Engineer: The target is a DUF551 domain-containing protein from Streptomyces, possibly just one domain of it. The site is an acidic surface of helices and loops, and our binder is an 89-residue minibinder.

Target sequence: MSEFIMPAGEEAHEILLDIAEEMVTIFHISRAEAVARINQAWGTQSFDEEPILLGHELPEHWAYAIYYVGDVPYWEAAADRSQWQVKEPPPSNSPMWTINPDA

Starting binder: RRRRRRKLYYRLIDLYRQALSINPAMREKYPVTSADIVALPRGDIDVFRRLEKNFQEILDSYPDDPAAVRELTEEMKEVAREIEEALAQ

The predicted pose of the binder on its target:
Amino acid sequence: MSEFIMPAGEEAHEILLDIAEEMVTIFHISRAEAVARINQAWGTQSFDEEPILLGHELPEHWAYAIYYVGDVPYWEAAADRSQWQVKEPPPSNSPMWTINPDA
Amino acid sequence: RRRRRRKLYYRLIDLYRQALSINPAMREKYPVTSADIVALPRGDIDVFRRLEKNFQEILDSYPDDPAAVRELTEEMKEVAREIEEALAQ
Repeated sequence: MSEFIMPAGEEAHEILLDIAEEMVTIFHISRAEAVARINQAWGTQSFDEEPILLGHELPEHWAYAIYYVGDVPYWEAAADRSQWQVKEPPPSNSPMWTINPDA
Repeated sequence: RRRRRRKLYYRLIDLYRQALSINPAMREKYPVTSADIVALPRGDIDVFRRLEKNFQEILDSYPDDPAAVRELTEEMKEVAREIEEALAQ
């Protein structure tokens, strides 16, 4: 059973796994949280038909798009990151938490 | 295996972008397109060979900072070797 709640073909599933891994690495959050945030952001999407837009950008791009409110210039070393707003994670009782964070 | 192979292709694109960052005059001649980013991790050998060749052209045309050129060249050689090894299986 997939930890991602939206339809995804095999390639899209691999990309979603890569995005979660990037989020863990970049933002120092648990994998359970990364997956929950992906589910919250894209739970109503479908990635089982071409074109798979997830493949048009590297996983880092999507990691920042999910984690922060709006488009943040993550590629710019001089950017003032203190202005970037982190999105709230899903509520702890949300079905978006397909991986138990308390285990 | 497939996730390891996909990570190799992502690393290749990252190195390519670093080469264009060093030699930005080459961006119009040797772009990486969304079509390339889609096709490369799917195992498109023609895209792989073209990006590998263009990468070397980007670095060969840059006379400054030979240490950076050498480092990027060595990293690309290792990534390309690993991709070729994965494709042979």

How do they meet?

Analyst: The structures and binding changes here are all computed predictions, not laboratory measurements. On binder helix 1, R2, R3, R6 and K7 form salt bridges along the target's E10, E11, E14, D18 and E21. Binder Y10 hydrogen-bonds to target D18 and rests against L58 and P59, while binder I13 also meets L58. On helix 3, the binder's S34, I37 and V38 cover the target's H56 and E57, and binder R42 pairs with E11 and E50.

Engineer: Each round mutates the best binder so far, the parent sequence. What does L12F+I13V do?

Analyst: It ranks better and becomes the parent sequence. On helix 1, the smaller V13 still touches target L58, and position 12 has no lasting target contact before or after. Binder R42 stops packing against target E11. These contacts don't explain the gain.

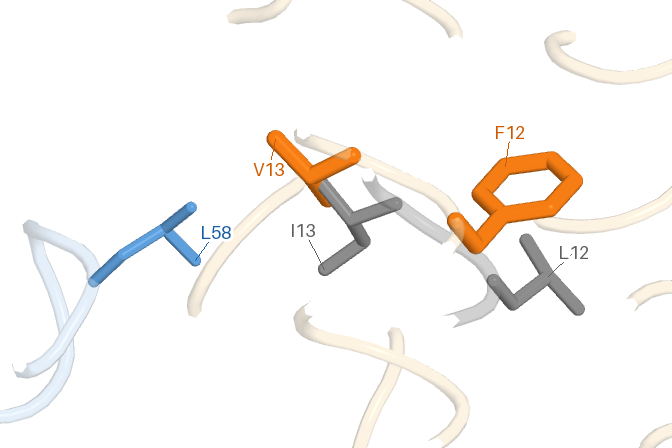
L12F+I13V is shown near target L58, with old side chains in gray, new ones in orange and target residues in blue. The close-ups each come from a single predicted structure, whose polar contacts are dashed; some don't hold up in repeat predictions, and the text doesn't count them.

Engineer: What about R6Y+D14P+I37V?

Analyst: It ranks far worse, and the binder cannot be placed reliably. Tyrosine removes the charge that paired R6 with target E11 and D18, proline may disrupt helix 1, and valine shortens the side chain lying against target E57. Any of these could contribute.

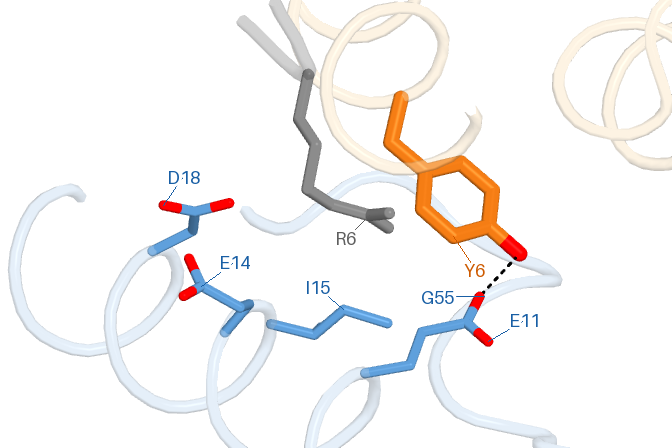
R6Y is shown with target E11, E14, I15 and D18.

Engineer: And R17Y+R42K?

Analyst: The predicted effect is negative. On helix 1, R17 only grazes target E57 and L58, whereas Y17 settles against L58. K42, though still positive, loses the salt bridges to target E11 and E50, perhaps because they need arginine's longer reach and broader charged group.

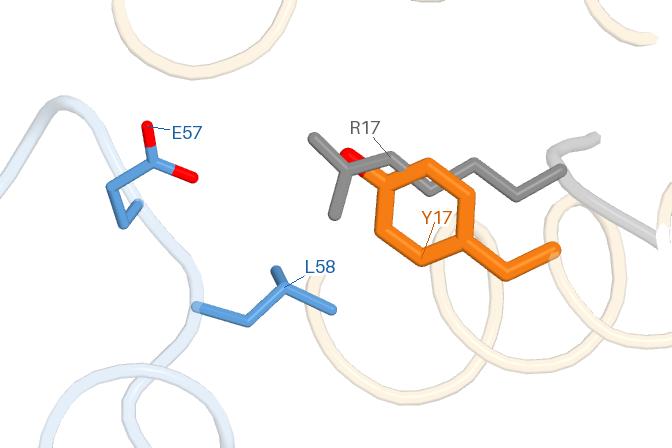
R17Y is shown beside target E57 and L58.

Engineer: How does V13M+I37H fare?

Analyst: It ranks about the same, so the parent sequence stays. M13 keeps the contact with target L58, and H37 trades target E57 for H56 and L58. Binder Y9 and R17 pick up contacts while binder R3 sheds some, so gains and losses may cancel.

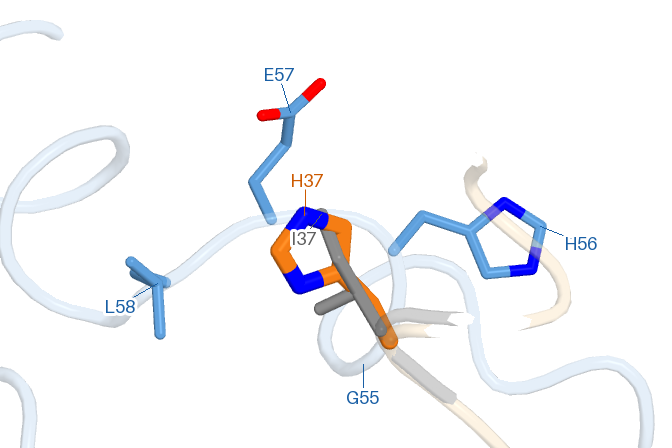
I37H is shown with target G55, H56, E57 and L58.

Engineer: What happens with R3I+R17A?

Analyst: The modelled interaction gets much weaker. Binder R3 lies along target E14 and L17 and bridges to D18 and E21, but uncharged I3 merely brushes L17 and D18. A17 gives up an already faint contact. The lost salt bridges are a plausible cause, though the mutations aren't separated.

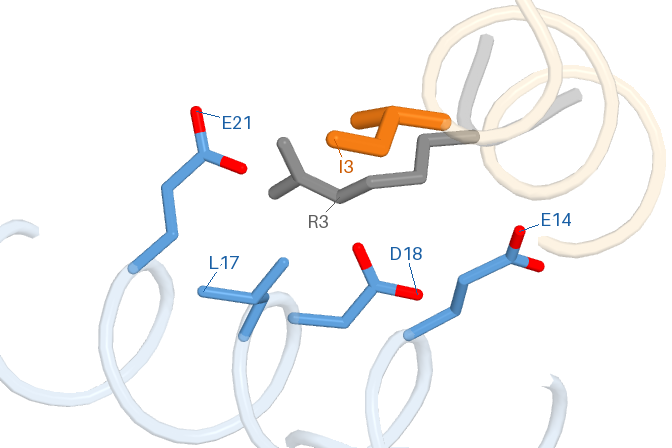
R3I is shown with target E14, L17, D18 and E21.

Engineer: And S34K+R42A?

Analyst: That is a far poorer predicted binder, with no dependable placement. Alanine cannot replace R42's salt bridges to target E11 and E50, and a long lysine may fit badly where the small S34 meets target H56.

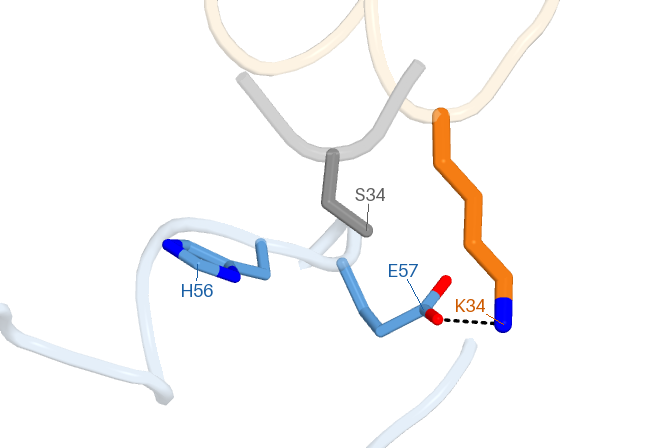
S34K is shown beside target H56 and E57.

Engineer: What does K7F+Y10F+S34A give?

Analyst: A strongly negative predicted effect, and the complex becomes uncertain. F7 lacks the charge that paired with target E21, F10 lacks the hydroxyl that bonded to target D18, and A34 trims the side chain by target H56. Losing those polar links on helix 1 may be the problem.

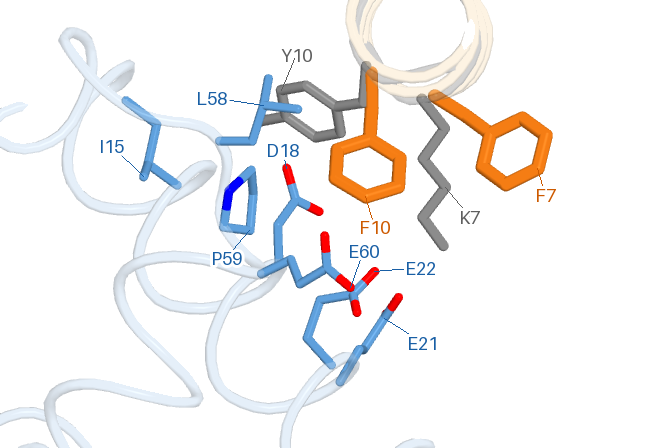
K7F+Y10F, overlaid on the earlier design's pose, is shown with target D18, E21, L58 and P59.

Engineer: How about Y10W+S34V?

Analyst: It ranks far worse, with no trustworthy binding arrangement. Tryptophan is bulkier than tyrosine and may not reproduce its hydrogen bond to target D18. Branched valine could crowd target H56 or sit poorly in helix 3.

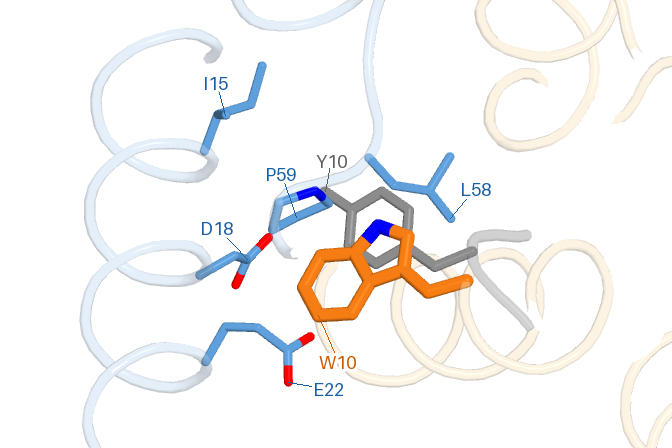
Y10W is shown with target I15, D18, L58 and P59.

Engineer: And R3K+R17M?

Analyst: The pair is predicted to be very harmful, leaving the binder's position unresolved. Lysine keeps R3's charge but may not span target D18 and E21 in the same way. Methionine removes a positive charge near target E57, which could matter even with little direct contact.

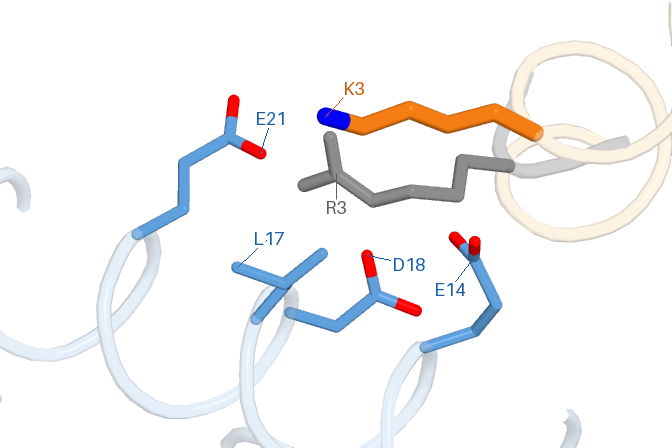
R3K is shown with target E14, L17, D18 and E21.

Engineer: What comes of R17K+R42I?

Analyst: A much poorer predicted binder, again without a reliable fit. Position 17 stays positive, but isoleucine cannot form R42's salt bridges to target E11 and E50. That makes R42I the likelier cause, without clearing R17K.

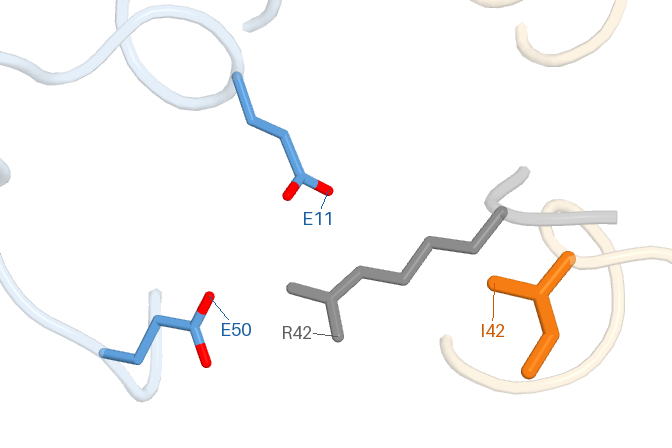
R42I is shown with target E11 and E50.

Engineer: What about D14R+P41Y?

Analyst: The modelled interaction gets much stronger, and this becomes the parent sequence. Neither old residue holds a contact with the target. Now R14, on helix 1, bridges to target E22 and E60, plausibly turning repulsion into attraction. Y41, on helix 3, lies against target G55 and hydrogen-bonds to the backbone of E57; glycine's lack of a side chain may leave room for the ring. Binder R6 and R27 also gain salt bridges, to target E14 and E76 respectively. Neither mutation can take sole credit.

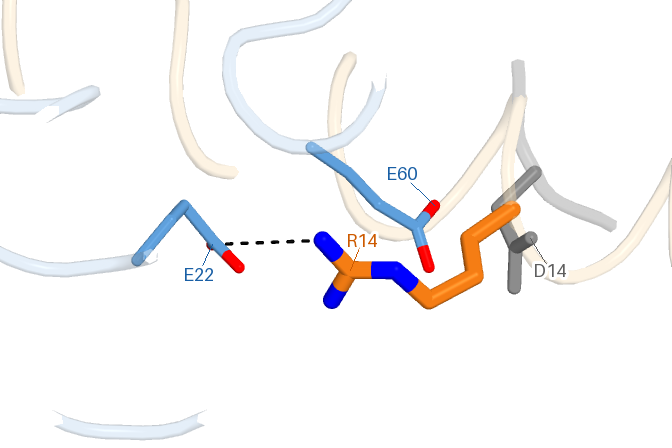
D14R is shown with target E22 and E60.

Engineer: How does Y10V+L15T+V38T compare?

Analyst: It is predicted to be harmless, but isn't carried forward. V10 loses the hydrogen bond to target D18 and sits against the nonpolar L58 and P59. T38 exchanges packing on target H56 for hydrogen bonding to the G55 backbone, while binder position 15 stays off the interface. Tyrosine at 10 therefore looks dispensable in this background.

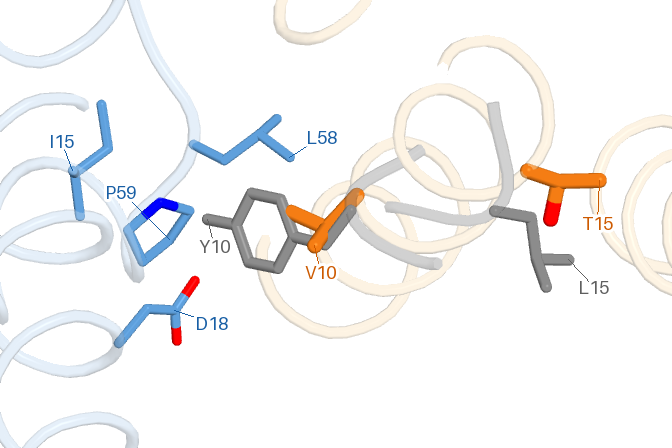
Y10V+L15T is shown with target I15, D18, L58 and P59.

Engineer: And V38T+Y62I?

Analyst: The ranking hardly moves, and the parent sequence stays. T38 again bonds to the backbone of target G55, and binder I37 gains contact with target L58. Position 62, in a binder loop, has no persistent target contact either way. A new hydrogen bond need not bring a net gain.

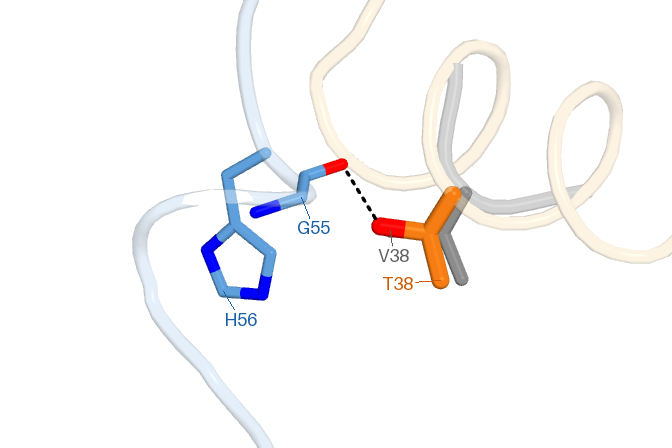
V38T is shown beside target G55 and H56.

Engineer: What does V13L+R14W+I37A do?

Analyst: Its predicted effect is strongly negative, and no convincing complex emerges. Tryptophan cannot maintain R14's salt bridges to target E22 and E60. Alanine removes most of the side chain covering target H56 and E57, and leucine changes the shape facing target L58. Their shares of the loss are unknown.

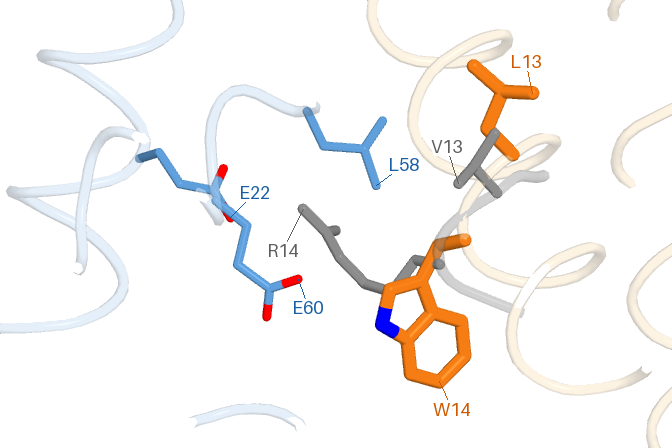
V13L+R14W is shown with target E22, L58 and E60.

Engineer: How about Y9A+V38T+S61A?

Analyst: It is predicted to be helpful and becomes the parent sequence. T38 hydrogen-bonds to target G55, including backbone to backbone. Position 9 on helix 1 and position 61 on helix 4 have no stable target contact before or after. Elsewhere, binder R2, R6 and I37 gain packing, while binder R3 loses target L17 and R27 loses target E76. Since V38T brings no gain in its other combinations, the alanines may help indirectly, perhaps by favoring helices.

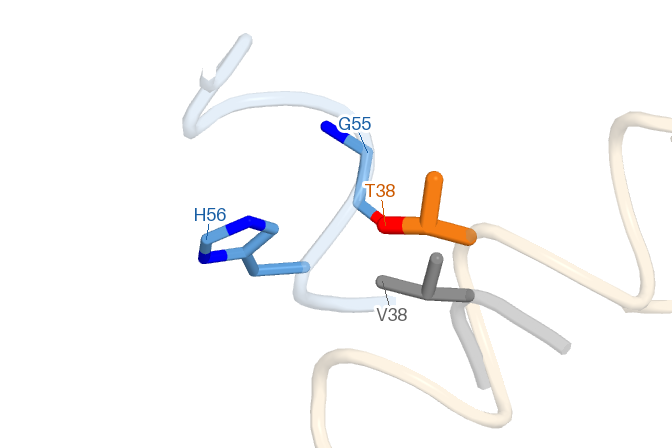
V38T is shown with target G55 and H56.

Engineer: And A9V+R17Y?

Analyst: It ranks far worse. In this parent sequence R17 forms a salt bridge with target E57, which Y17 exchanges for packing against L58. V9 stays off the target, though valine suits helices less than alanine. Binder R3 also loses its bridge to target D18, and binder I37 and R42 lose some packing, suggesting a wider disturbance.

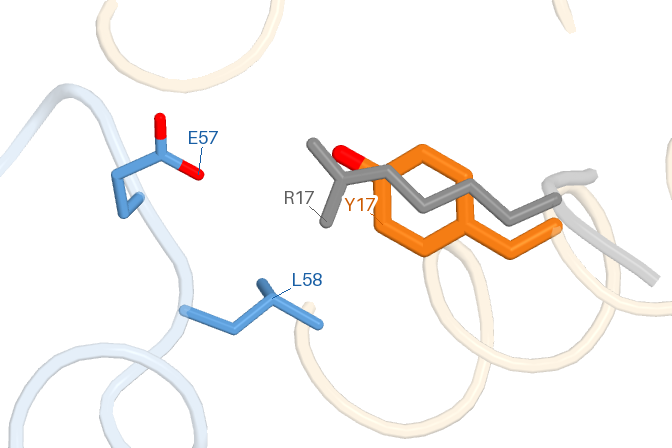
R17Y is shown with target E57 and L58.

Engineer: What happens with Y10V+N23Q?

Analyst: The predicted effect is neutral, so neither is kept. V10 again gives up target D18 while touching L58 and P59, and that nonpolar contact may compensate. Binder loop position 23 doesn't engage the target with either residue.

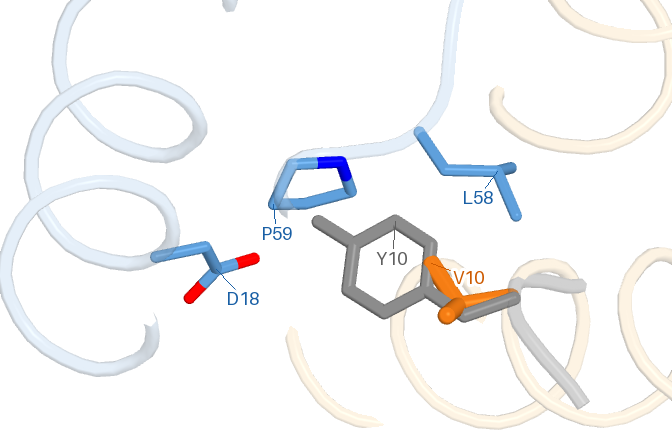
Y10V is shown with target D18, L58 and P59.

Engineer: And R2I+S34A?

Analyst: It ranks about level, leaving the parent sequence unchanged. A34 rests against target H56 as serine does. I2 loses the salt bridges to target E10 and E14, suggesting that these links at the tip of helix 1 contribute little.

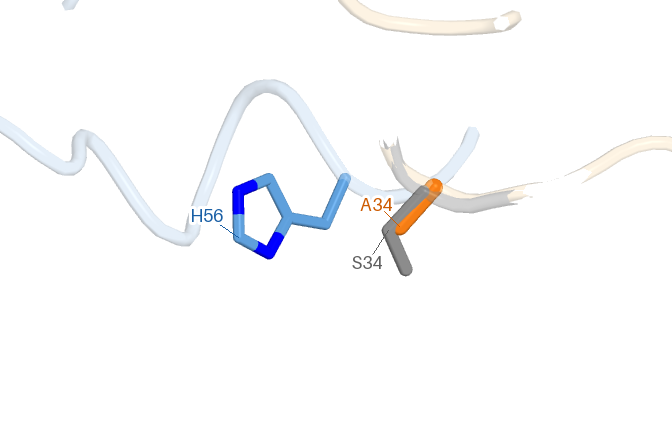
S34A is shown beside target H56.

Engineer: Which design is best overall?

Analyst: The one carrying Y9A+L12F+I13V+D14R+V38T+P41Y+S61A. It ranks far better than the start, and its interface is predicted with confidence.

Its sequence: RRRRRRKLAYRFVRLYRQALSINPAMREKYPVTSADITALYRGDIDVFRRLEKNFQEILDAYPDDPAAVRELTEEMKEVAREIEEALAQ

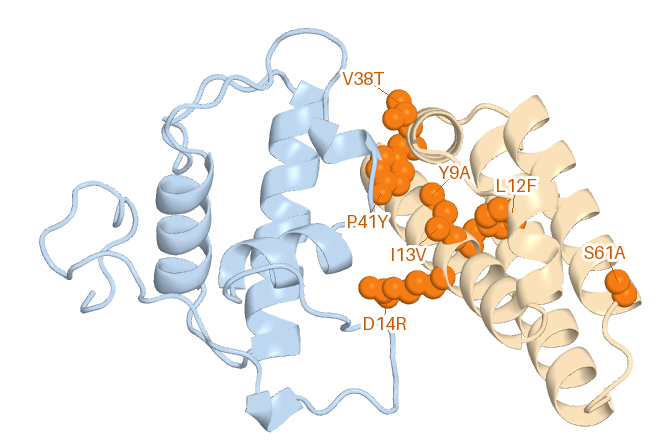
The whole final complex is shown with the target in pale blue, the binder in pale orange and side chains that differ from the start as orange spheres.

Engineer: So what does this target want from a binder?

Analyst: The predictions favor positive side chains, especially arginine, facing its acids. From binder to target, R3 and K7 meet D18 and E21, R6 meets E14 and D18, R14 meets E22 and E60, R17 meets E57, and R42 meets E11 and E50.

They also favor close coverage of the target's G55 to P59 stretch. On the binder, that means tyrosine or valine at 10, a nonpolar residue at 13, serine or alanine at 34, something sizeable like isoleucine at 37, threonine or valine at 38, and tyrosine at 41. The largest gain comes with R14 and Y41 together.

They disfavor replacing the binder's basic residues at 3, 6, 7, 14, 17 and 42, even where lysine stands in for arginine, although R2 looks expendable. Phenylalanine or tryptophan at 10, larger residues at 34 and proline within helix 1 also appear only in poorer predicted binders. Because every round combines mutations, these preferences for individual positions remain inferences.